# Fitting a helical minibinder to a lactococcin 972 family bacteriocin

The target was a lactococcin 972 family bacteriocin from Lysinibacillus xylanilyticus, or possibly one domain of it.

Target sequence: MYALIISVTGSFLIDDTNNNNARAAVKAGGGTWEVIWGLDRHSSEYNHPSKVHRSSAGNWSTNRQSEWEAPGNLAYIWVKTSLWGNTANWNVK

The starting binder, a 67-residue helical miniprotein: DEILRAQSQKMRGLDRYYRRRAAEGDEEAAEIYRRLYRLLYRFEDAVEDGDDELAYEIFDEFMEVVA

Modelled complex:
């Protein structure tokens, strides 16, 4: 018998033509989510105080996911930023 | 592998600390953050490339910046 795992996810189509470095951490899914824009990459940081969680980031060709993290541990993943199709997400188990 | 994960977590914690202090207008933290930022990306690249020895060297440099 398989347990049904329901993940809650938020996704965000990211346009890096604005001041993306000024984006602050936001509440999301009961945790705190932040997308960080660097010179050549972007990353997704997510932490949930009470549930197992992870973060993900993507570009035009690749999507990557962090390991599932225990409550309180920061989930972190990065990818190279592409000209289009950049994404960042979070998941809660 | 476990050593690099622990180093990564420490570097990310310090990166977040200085990033937030810089966003609050702390100019000394902003200067430190700009130096740490490049080292963090070089560390990430080294780990991605499997160059563990380089990653260890970069971690040492990173920790010297934060003293």
């Amino acid at each position: 018998m398989y347990a049904l795992i329901i993940s809650v996810t938020g996704s965000f189509l990211i346009d890096d033509t604005n001041n993306n470095n000024a984006r602050a951490a936001v509440k999301a899914g009961g945790g705190t989510w932040e997308v960080i824009w660097g010179l050549d990459r972007h990353s997704s940081e997510y932490n949930h105080p009470s549930k197992v969680h992870r973060s993900s980031a993507g570009n035009w060709s690749t999507n990557r996911q962090s390991e599932w993290e225990a409550p309180g541990n920061l989930a972190y993943i990065w990818v190279k930023t592409s000209l289009w199709g950049n994404t960042a997400n979070w998941n809660v188990k | 592998d476990e050593i690099l994960r622990a180093q990564s977590q420490k570097m990310r914690g310090l990166d977040r600390y200085y990033r937030r202090r810089a966003a609050e207008g702390d100019e000394e933290a902003a200067e430190i953050y700009r130096r740490l930022y490049r080292l963090l990306y070089r560390f990430e690249d080294a780990v991605e490339d499997g160059d563990d020895e380089l990653a260890y060297e970069i971690f040492d440099e990173f920790m010297e910046v934060v003293a």

The site lay mainly on the target's strands, which presented acidic Glu34 and Glu45, basic Arg41, Arg64 and Lys80, and uncharged Ile36, Gly38, Tyr76 and Trp78. Loops added residues such as Leu39, Asp40 and Leu74. All structures and outcomes here were computed, not measured, and real binding may differ.

Each step made one or more substitutions in the current lead, meaning the best design up to that point.

## The target's aromatic patch and its surroundings

Step 1 combined Y17K in helix 1 with Y41F and E44P in helix 2, and the modelled interaction got much weaker. Binder Tyr17 had made no steady contact, but Tyr41 had rested against target Gly38 and Arg41. Binder Glu44 had formed a salt bridge with that arginine, hydrogen-bonded to target Tyr76 and packed against Tyr76 and Trp78. The variant could not be placed reliably. Proline removes the charge and tends to break helices, making it a plausible but unproven culprit.

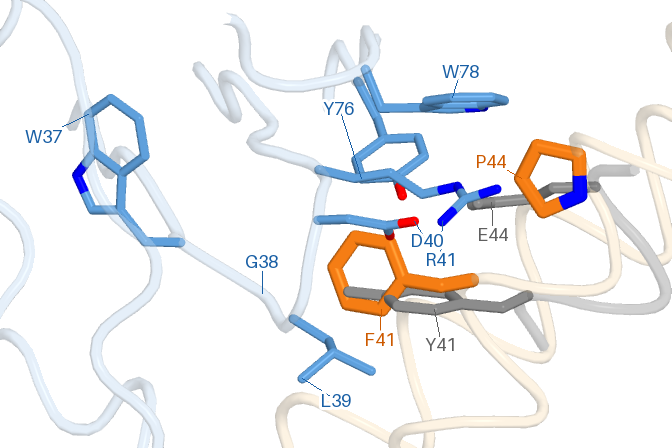
Y41F and E44P near target Arg41, Tyr76 and Trp78, with old side chains in gray, new ones in orange and target residues in blue. Each close-up shows one of several predicted models, with close polar atoms joined by dashes; the text follows the consensus of the predictions, so the two can differ.

Step 2 tried R12K and R19Y in helix 1 with E44L, a set predicted to be very harmful. Binder Arg12 had lain against target Tyr76, while Arg19 had bridged target Glu34 and Glu45 and covered Ile36. No convincing binding mode remained, perhaps because both helices gave up salt-bridging side chains at once.

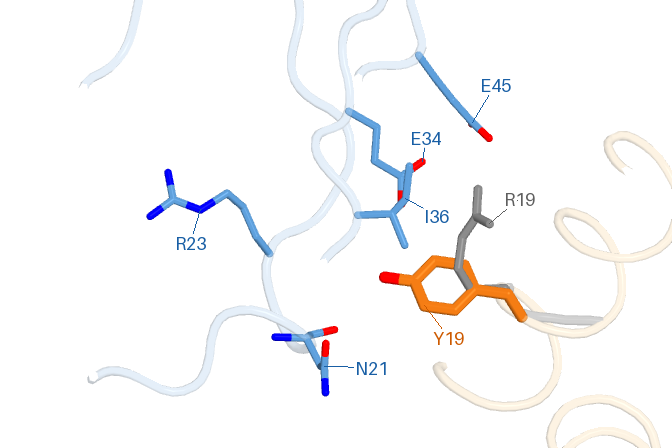
R19Y, with the variant overlaid on the earlier pose, near target Glu34, Ile36 and Glu45.

Step 3 paired R12I with D49E in helix 2 and was expected to enhance affinity greatly. Binder Ile12 packed against target Tyr76 as arginine had, and a compact hydrophobic group may suit that ring better than a long, charged one. Position 49 made no steady contact either way. Elsewhere, binder Asp15 lost its unfavorable proximity to target Glu45, and binder Tyr37 lost a hydrogen bond to the target's Leu39 backbone. Neither substitution was isolated, and both entered the current lead.

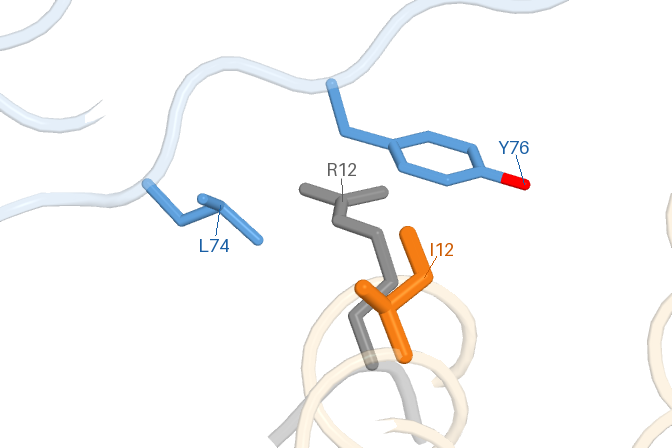
R12I beside target Leu74 and Tyr76.

With A23L in helix 1 and Y41L, step 4 made the modelled interaction far weaker. Binder position 23 stayed out of steady contact. Leu41 kept the backbone hydrogen bond and packing with target Arg41 but no longer reached Gly38. Glycine leaves a strand's backbone exposed, and a flat ring probably covers it better than a branched chain.

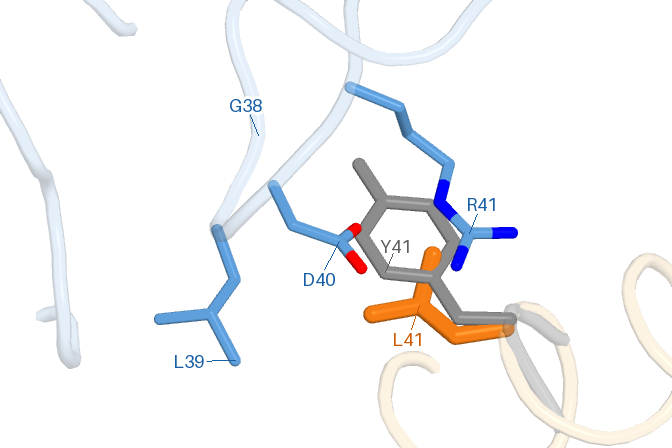
Y41L beside target Gly38, Leu39, Asp40 and Arg41.

## Helix 1 and the target's glutamates

Step 5 introduced R19L and, in helix 2, L40I, which together were expected to reduce affinity sharply. Binder Leu40 had only grazed target Tyr76, whereas Arg19 had paired with target Glu34 and Glu45 and touched Ala22 and Ile36. The variant's placement was uncertain. Leucine cannot form salt bridges, so position 19 seemed the likelier cause.

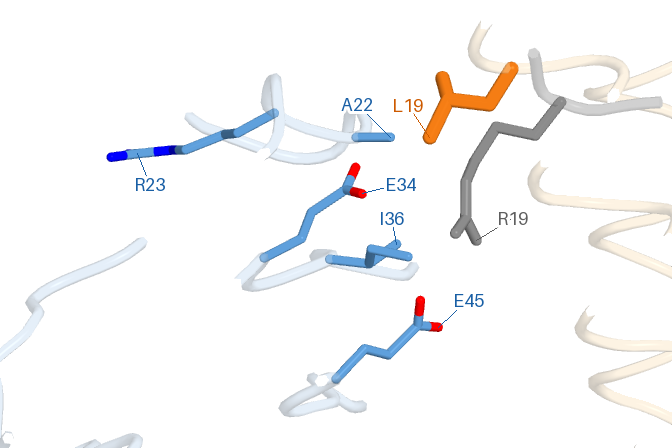
R19L near target Ala22, Glu34, Ile36 and Glu45.

In step 6, I12R and D15I in helix 1 plus Y33F in helix 2 were predicted to be very harmful. No dependable complex emerged. Of the replaced binder residues, only Ile12 had held a steady contact, with target Tyr76. Yet the starting design had docked with arginine there, so the reversal alone did not readily explain the result.

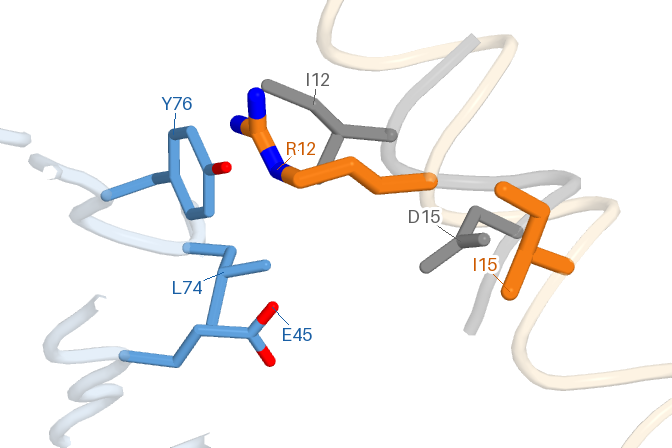
I12R and D15I near target Glu45, Leu74 and Tyr76.

Step 7 made a single substitution in helix 1, R20Y, and the modelled interaction got stronger. Binder Arg20 had only brushed target Glu34 in the current lead, while Tyr20 hydrogen-bonded to it. A fairly rigid donor in the right place apparently offered more than a loosely held opposite charge. Tyr20 was carried forward.

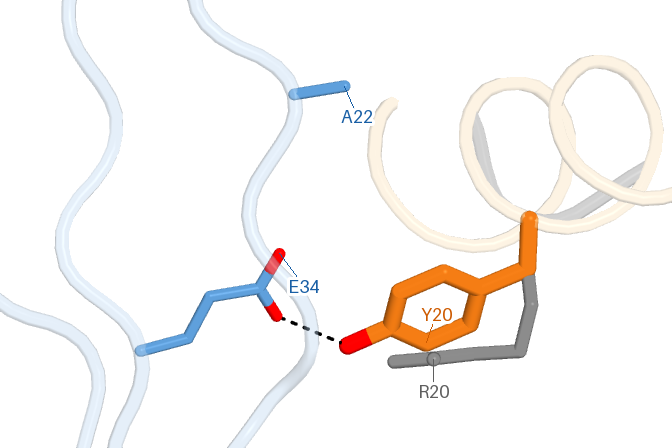
R20Y beside target Ala22 and Glu34.

## The start of helix 1 and the face of helix 2

Step 8 brought together R5K in helix 1 and Y41Q and E48I in helix 2, with a large expected reduction in affinity. Binder Lys5 lacked the arginine's salt bridge to target Glu69. Gln41 still touched target Arg41 but lost the backbone hydrogen bond and the Gly38 packing. Ile48 stayed against target Trp78 without the glutamate's salt bridge to Arg64. Any of these losses could have mattered.

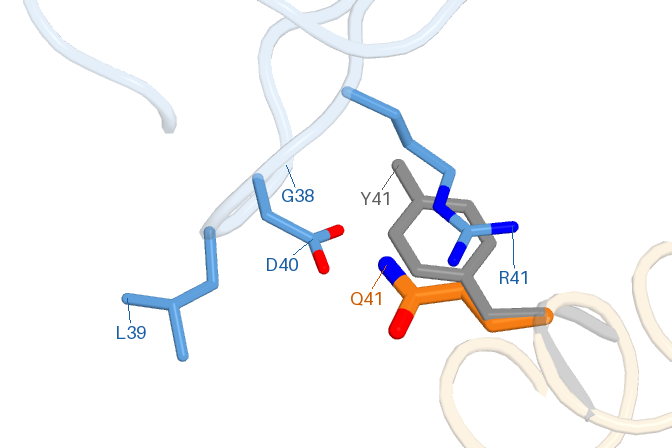
Y41Q near target Gly38 and Arg41.

Step 9 tested R5K alone, and it was predicted to be very harmful. Lysine kept the salt bridge to target Glu69, but the binder shifted. Its Gln9 gained a hydrogen bond to the target's Leu74 backbone, while its Arg16 stopped packing against target Glu45 and Leu74 and its Arg19 lost the bridge to Glu45. A conservative swap thus seemed to disturb contacts several turns away.

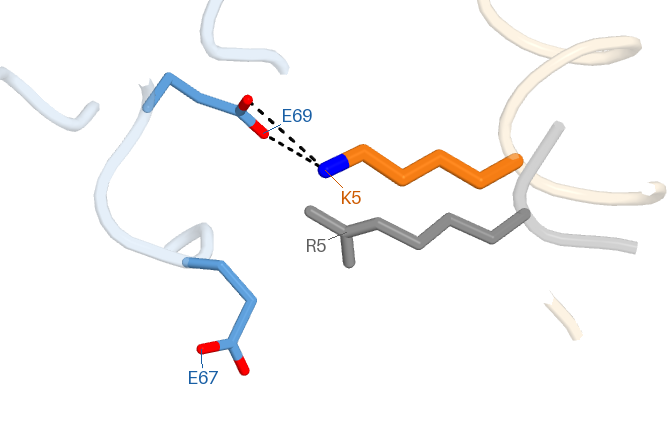
R5K near target Glu67 and Glu69.

When step 10 combined R5K with Y37I in helix 2, the modelled interaction got weaker. Binder Tyr37 had touched target Gly38 and, in the current lead, again hydrogen-bonded to the Leu39 backbone, but isoleucine did neither. Lys5 held target Glu69, and once more the binder moved and its Arg19 parted from target Glu45. The penalty was smaller than for R5K alone, so Y37I did not appear to add to it.

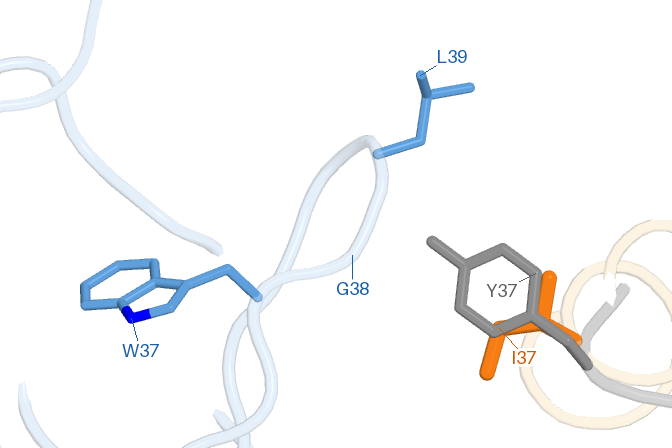
Y37I beside target Trp37, Gly38 and Leu39.

## Charged residues across the strands

Step 11, D45A in helix 2, was expected to reduce affinity greatly. Binder Asp45 had formed a salt bridge with target Arg41 while sitting close to the like-charged Asp40. With alanine, the binder had no well-defined position on the target. The bridge was probably worth more than any relief from repulsion.

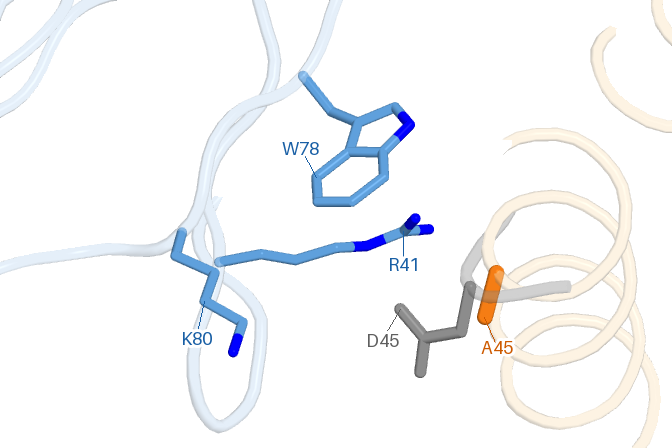
D45A near target Arg41, Trp78 and Lys80.

R19K and E48K followed in step 12, and the modelled interaction became much weaker. The complex was too uncertain to inspect. Binder Lys19 retained the charge but lacked arginine's broad guanidinium group, which suits spanning target Glu34 and Glu45. Lys48 put a positive charge where glutamate had paired with target Arg64. Either could have been responsible.

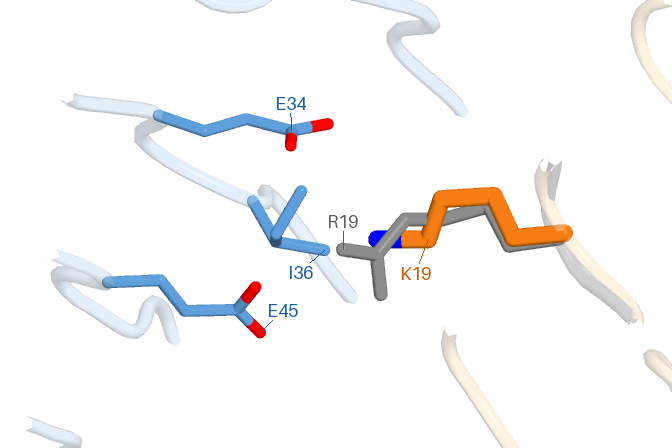
R19K, with the variant superposed on the earlier pose, near target Glu34, Ile36 and Glu45.

Step 13 applied I12Y, Y41E and E44L, a combination predicted to be severely harmful. These binder positions had together engaged target Gly38, Arg41, Tyr76 and Trp78, and no trustworthy arrangement survived their replacement. An acid at binder position 41 evidently did not compensate for the other changes, including removal of the acid at 44.

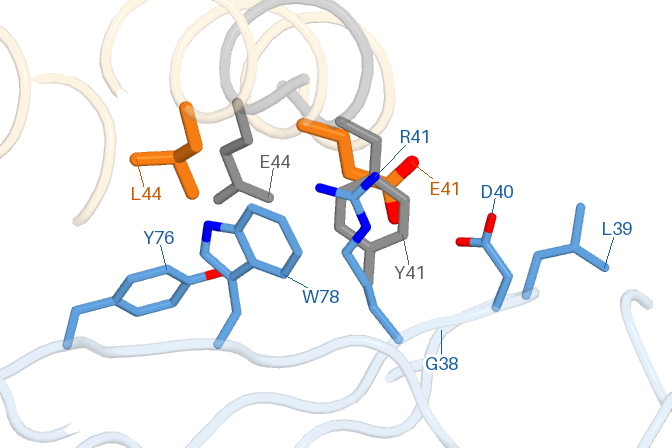
Y41E and E44L near target Gly38, Arg41, Tyr76 and Trp78.

Step 14 changed all three helices through D15E, Y37I and E57R, and was expected to enhance affinity. The contacts did not explain why. Binder Glu15 came near the like-charged target Glu45, Ile37 gave up the tyrosine's contacts with target Gly38 and Leu39, and position 57 in helix 3 had no steady partner before or after. Glutamate favors helices more than aspartate does, but any such contribution was conjecture. All three joined the current lead.

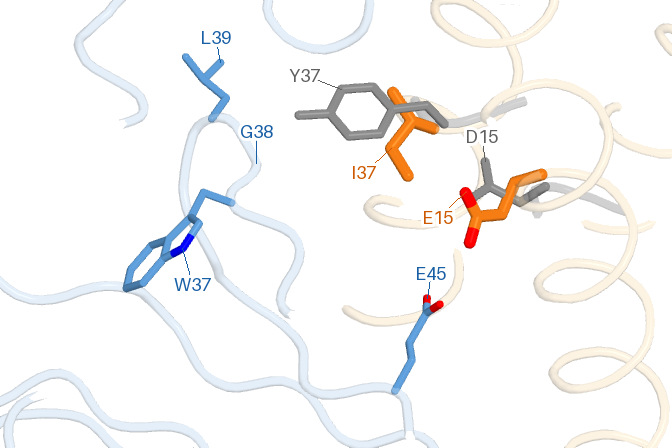
Y37I and D15E with target Trp37, Gly38, Leu39 and Glu45.

## Around the target's Arg41

In step 15, Y41F and E44F made the modelled interaction far weaker. No reliable docking was found. Phenylalanine preserved a ring at binder position 41, but at 44 it could neither pair with target Arg41 nor replace the hydrogen bond to Tyr76. Despite its aromatic neighbors, that position seemed to need polar chemistry, although the lost Tyr41 hydroxyl may also have counted.

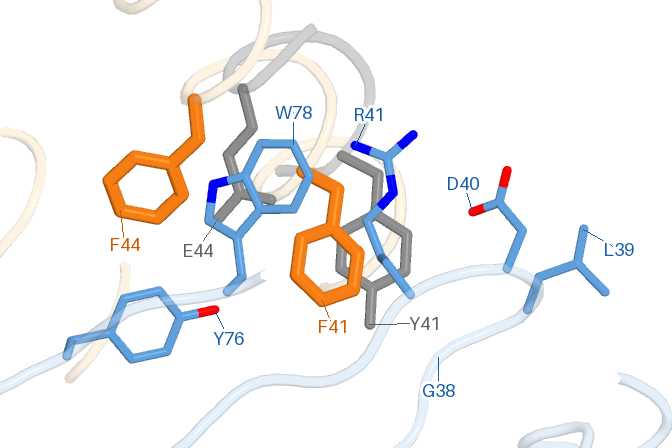
Y41F and E44F near target Arg41, Tyr76 and Trp78.

Step 16 combined R19K, D45N and E48I, and predicted affinity fell steeply. Binder Asp45 and Glu48 had been charge partners of target Arg41 and Arg64, respectively, and both were neutralized while Arg19 was also replaced. The binder's orientation became unclear, and the three effects could not be separated.

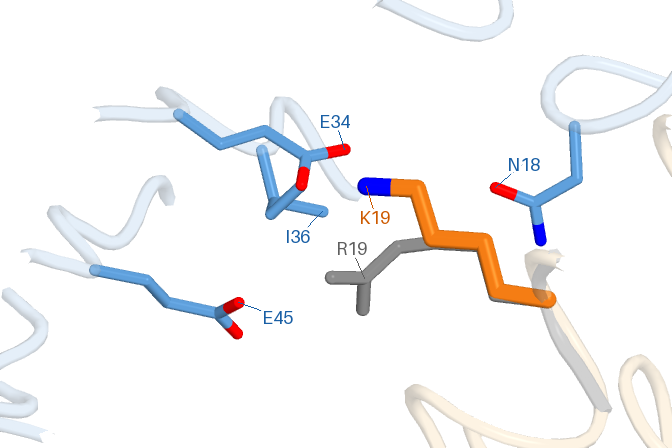
R19K, with the variant placed on the earlier pose, near target Asn18, Glu34, Ile36 and Glu45.

Step 17 tried Y41R alone, which was predicted to be harmful. The new binder arginine still packed against the target's own Arg41, but this brought two positive charges together. The Gly38 contact and backbone hydrogen bond disappeared, as did the packing of binder Glu44 against target Tyr76. Repulsion and a poorer fit probably both contributed.

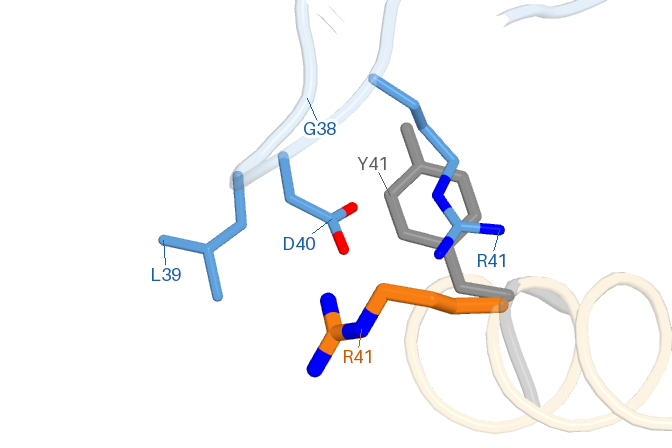
Binder Y41R beside target Gly38, Asp40 and Arg41.

## The arginines of helix 1

For step 18, R19H came with E27G in helix 2, and the modelled interaction got much weaker. The variant settled into no credible position. Histidine is short and mostly neutral, a poor match for target Glu34 and Glu45. Binder Glu27 had no steady target contact, but glycine there could have loosened the helix.

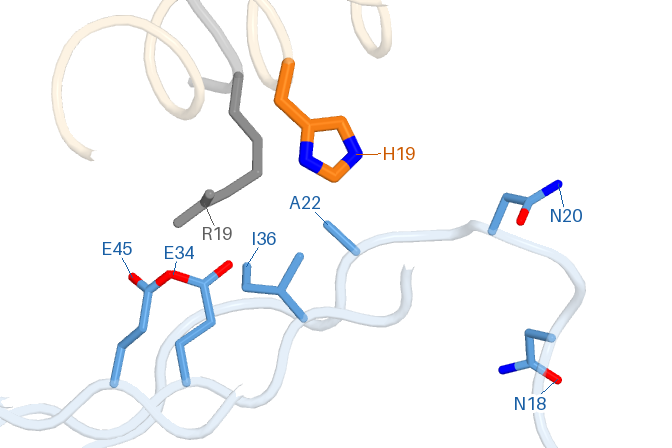
R19H near target Ala22, Glu34, Ile36 and Glu45.

Step 19 paired R5D with R16K and was expected to reduce affinity. Binder Arg5 by then only skimmed target Glu67, and Asp5 made no steady contact. Lys16 kept the salt bridge to target Glu45 and added one to Glu34, which binder Tyr20 now also packed against. However, the arginine's packing against target Glu45 and Leu74 was gone. That loss, or the charge reversal at position 5, may have outweighed the gains.

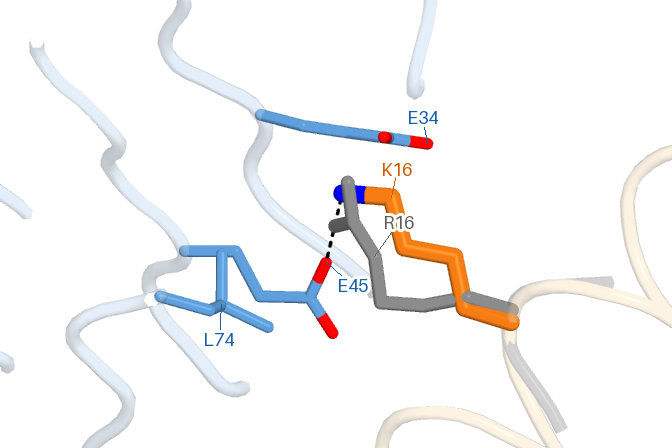
R16K near target Glu34, Glu45 and Leu74.

## The interface as a whole

The best design came from step 14 and carried R12I, D15E, R20Y, Y37I, D49E and E57R. Its interface was predicted with confidence, and its modelled interaction was much stronger than that of the starting binder.

Final sequence: DEILRAQSQKMIGLERYYRYRAAEGDEEAAEIYRRLIRLLYRFEDAVEEGDDELAYRIFDEFMEVVA

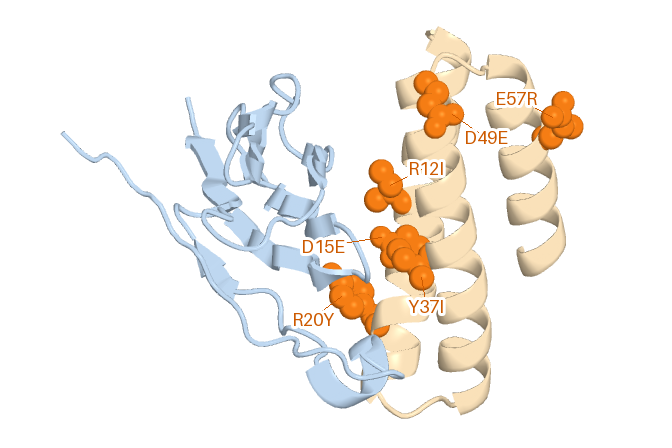
The final complex, with the target in pale blue, the binder in pale orange and side chains that differ from the start as orange spheres.

On binder helix 1, the predictions favored a compact hydrophobic residue, Ile12, against target Tyr76 and a hydrogen-bond donor, Tyr20, at target Glu34. They also favored arginines that combined charge pairing with packing: Arg16 at target Glu45 and Leu74, and Arg19 across target Glu34, Ile36 and Glu45.

On helix 2, they favored Tyr41 over target Gly38 and Arg41, followed by a row of acids: Glu44 and Asp45 for target Arg41, and Glu48 for target Arg64, with both glutamates also lying against Trp78. The contacts of binder Tyr37 appeared dispensable.

Single substitutions supported binder Arg5, Tyr20, Tyr41 and Asp45 directly, while the other preferences were inferred from combinations. The predictions argued against neutralizing or reversing the acidic row, replacing Tyr41, or assuming that lysine could stand in for the arginines at 5, 16 and 19.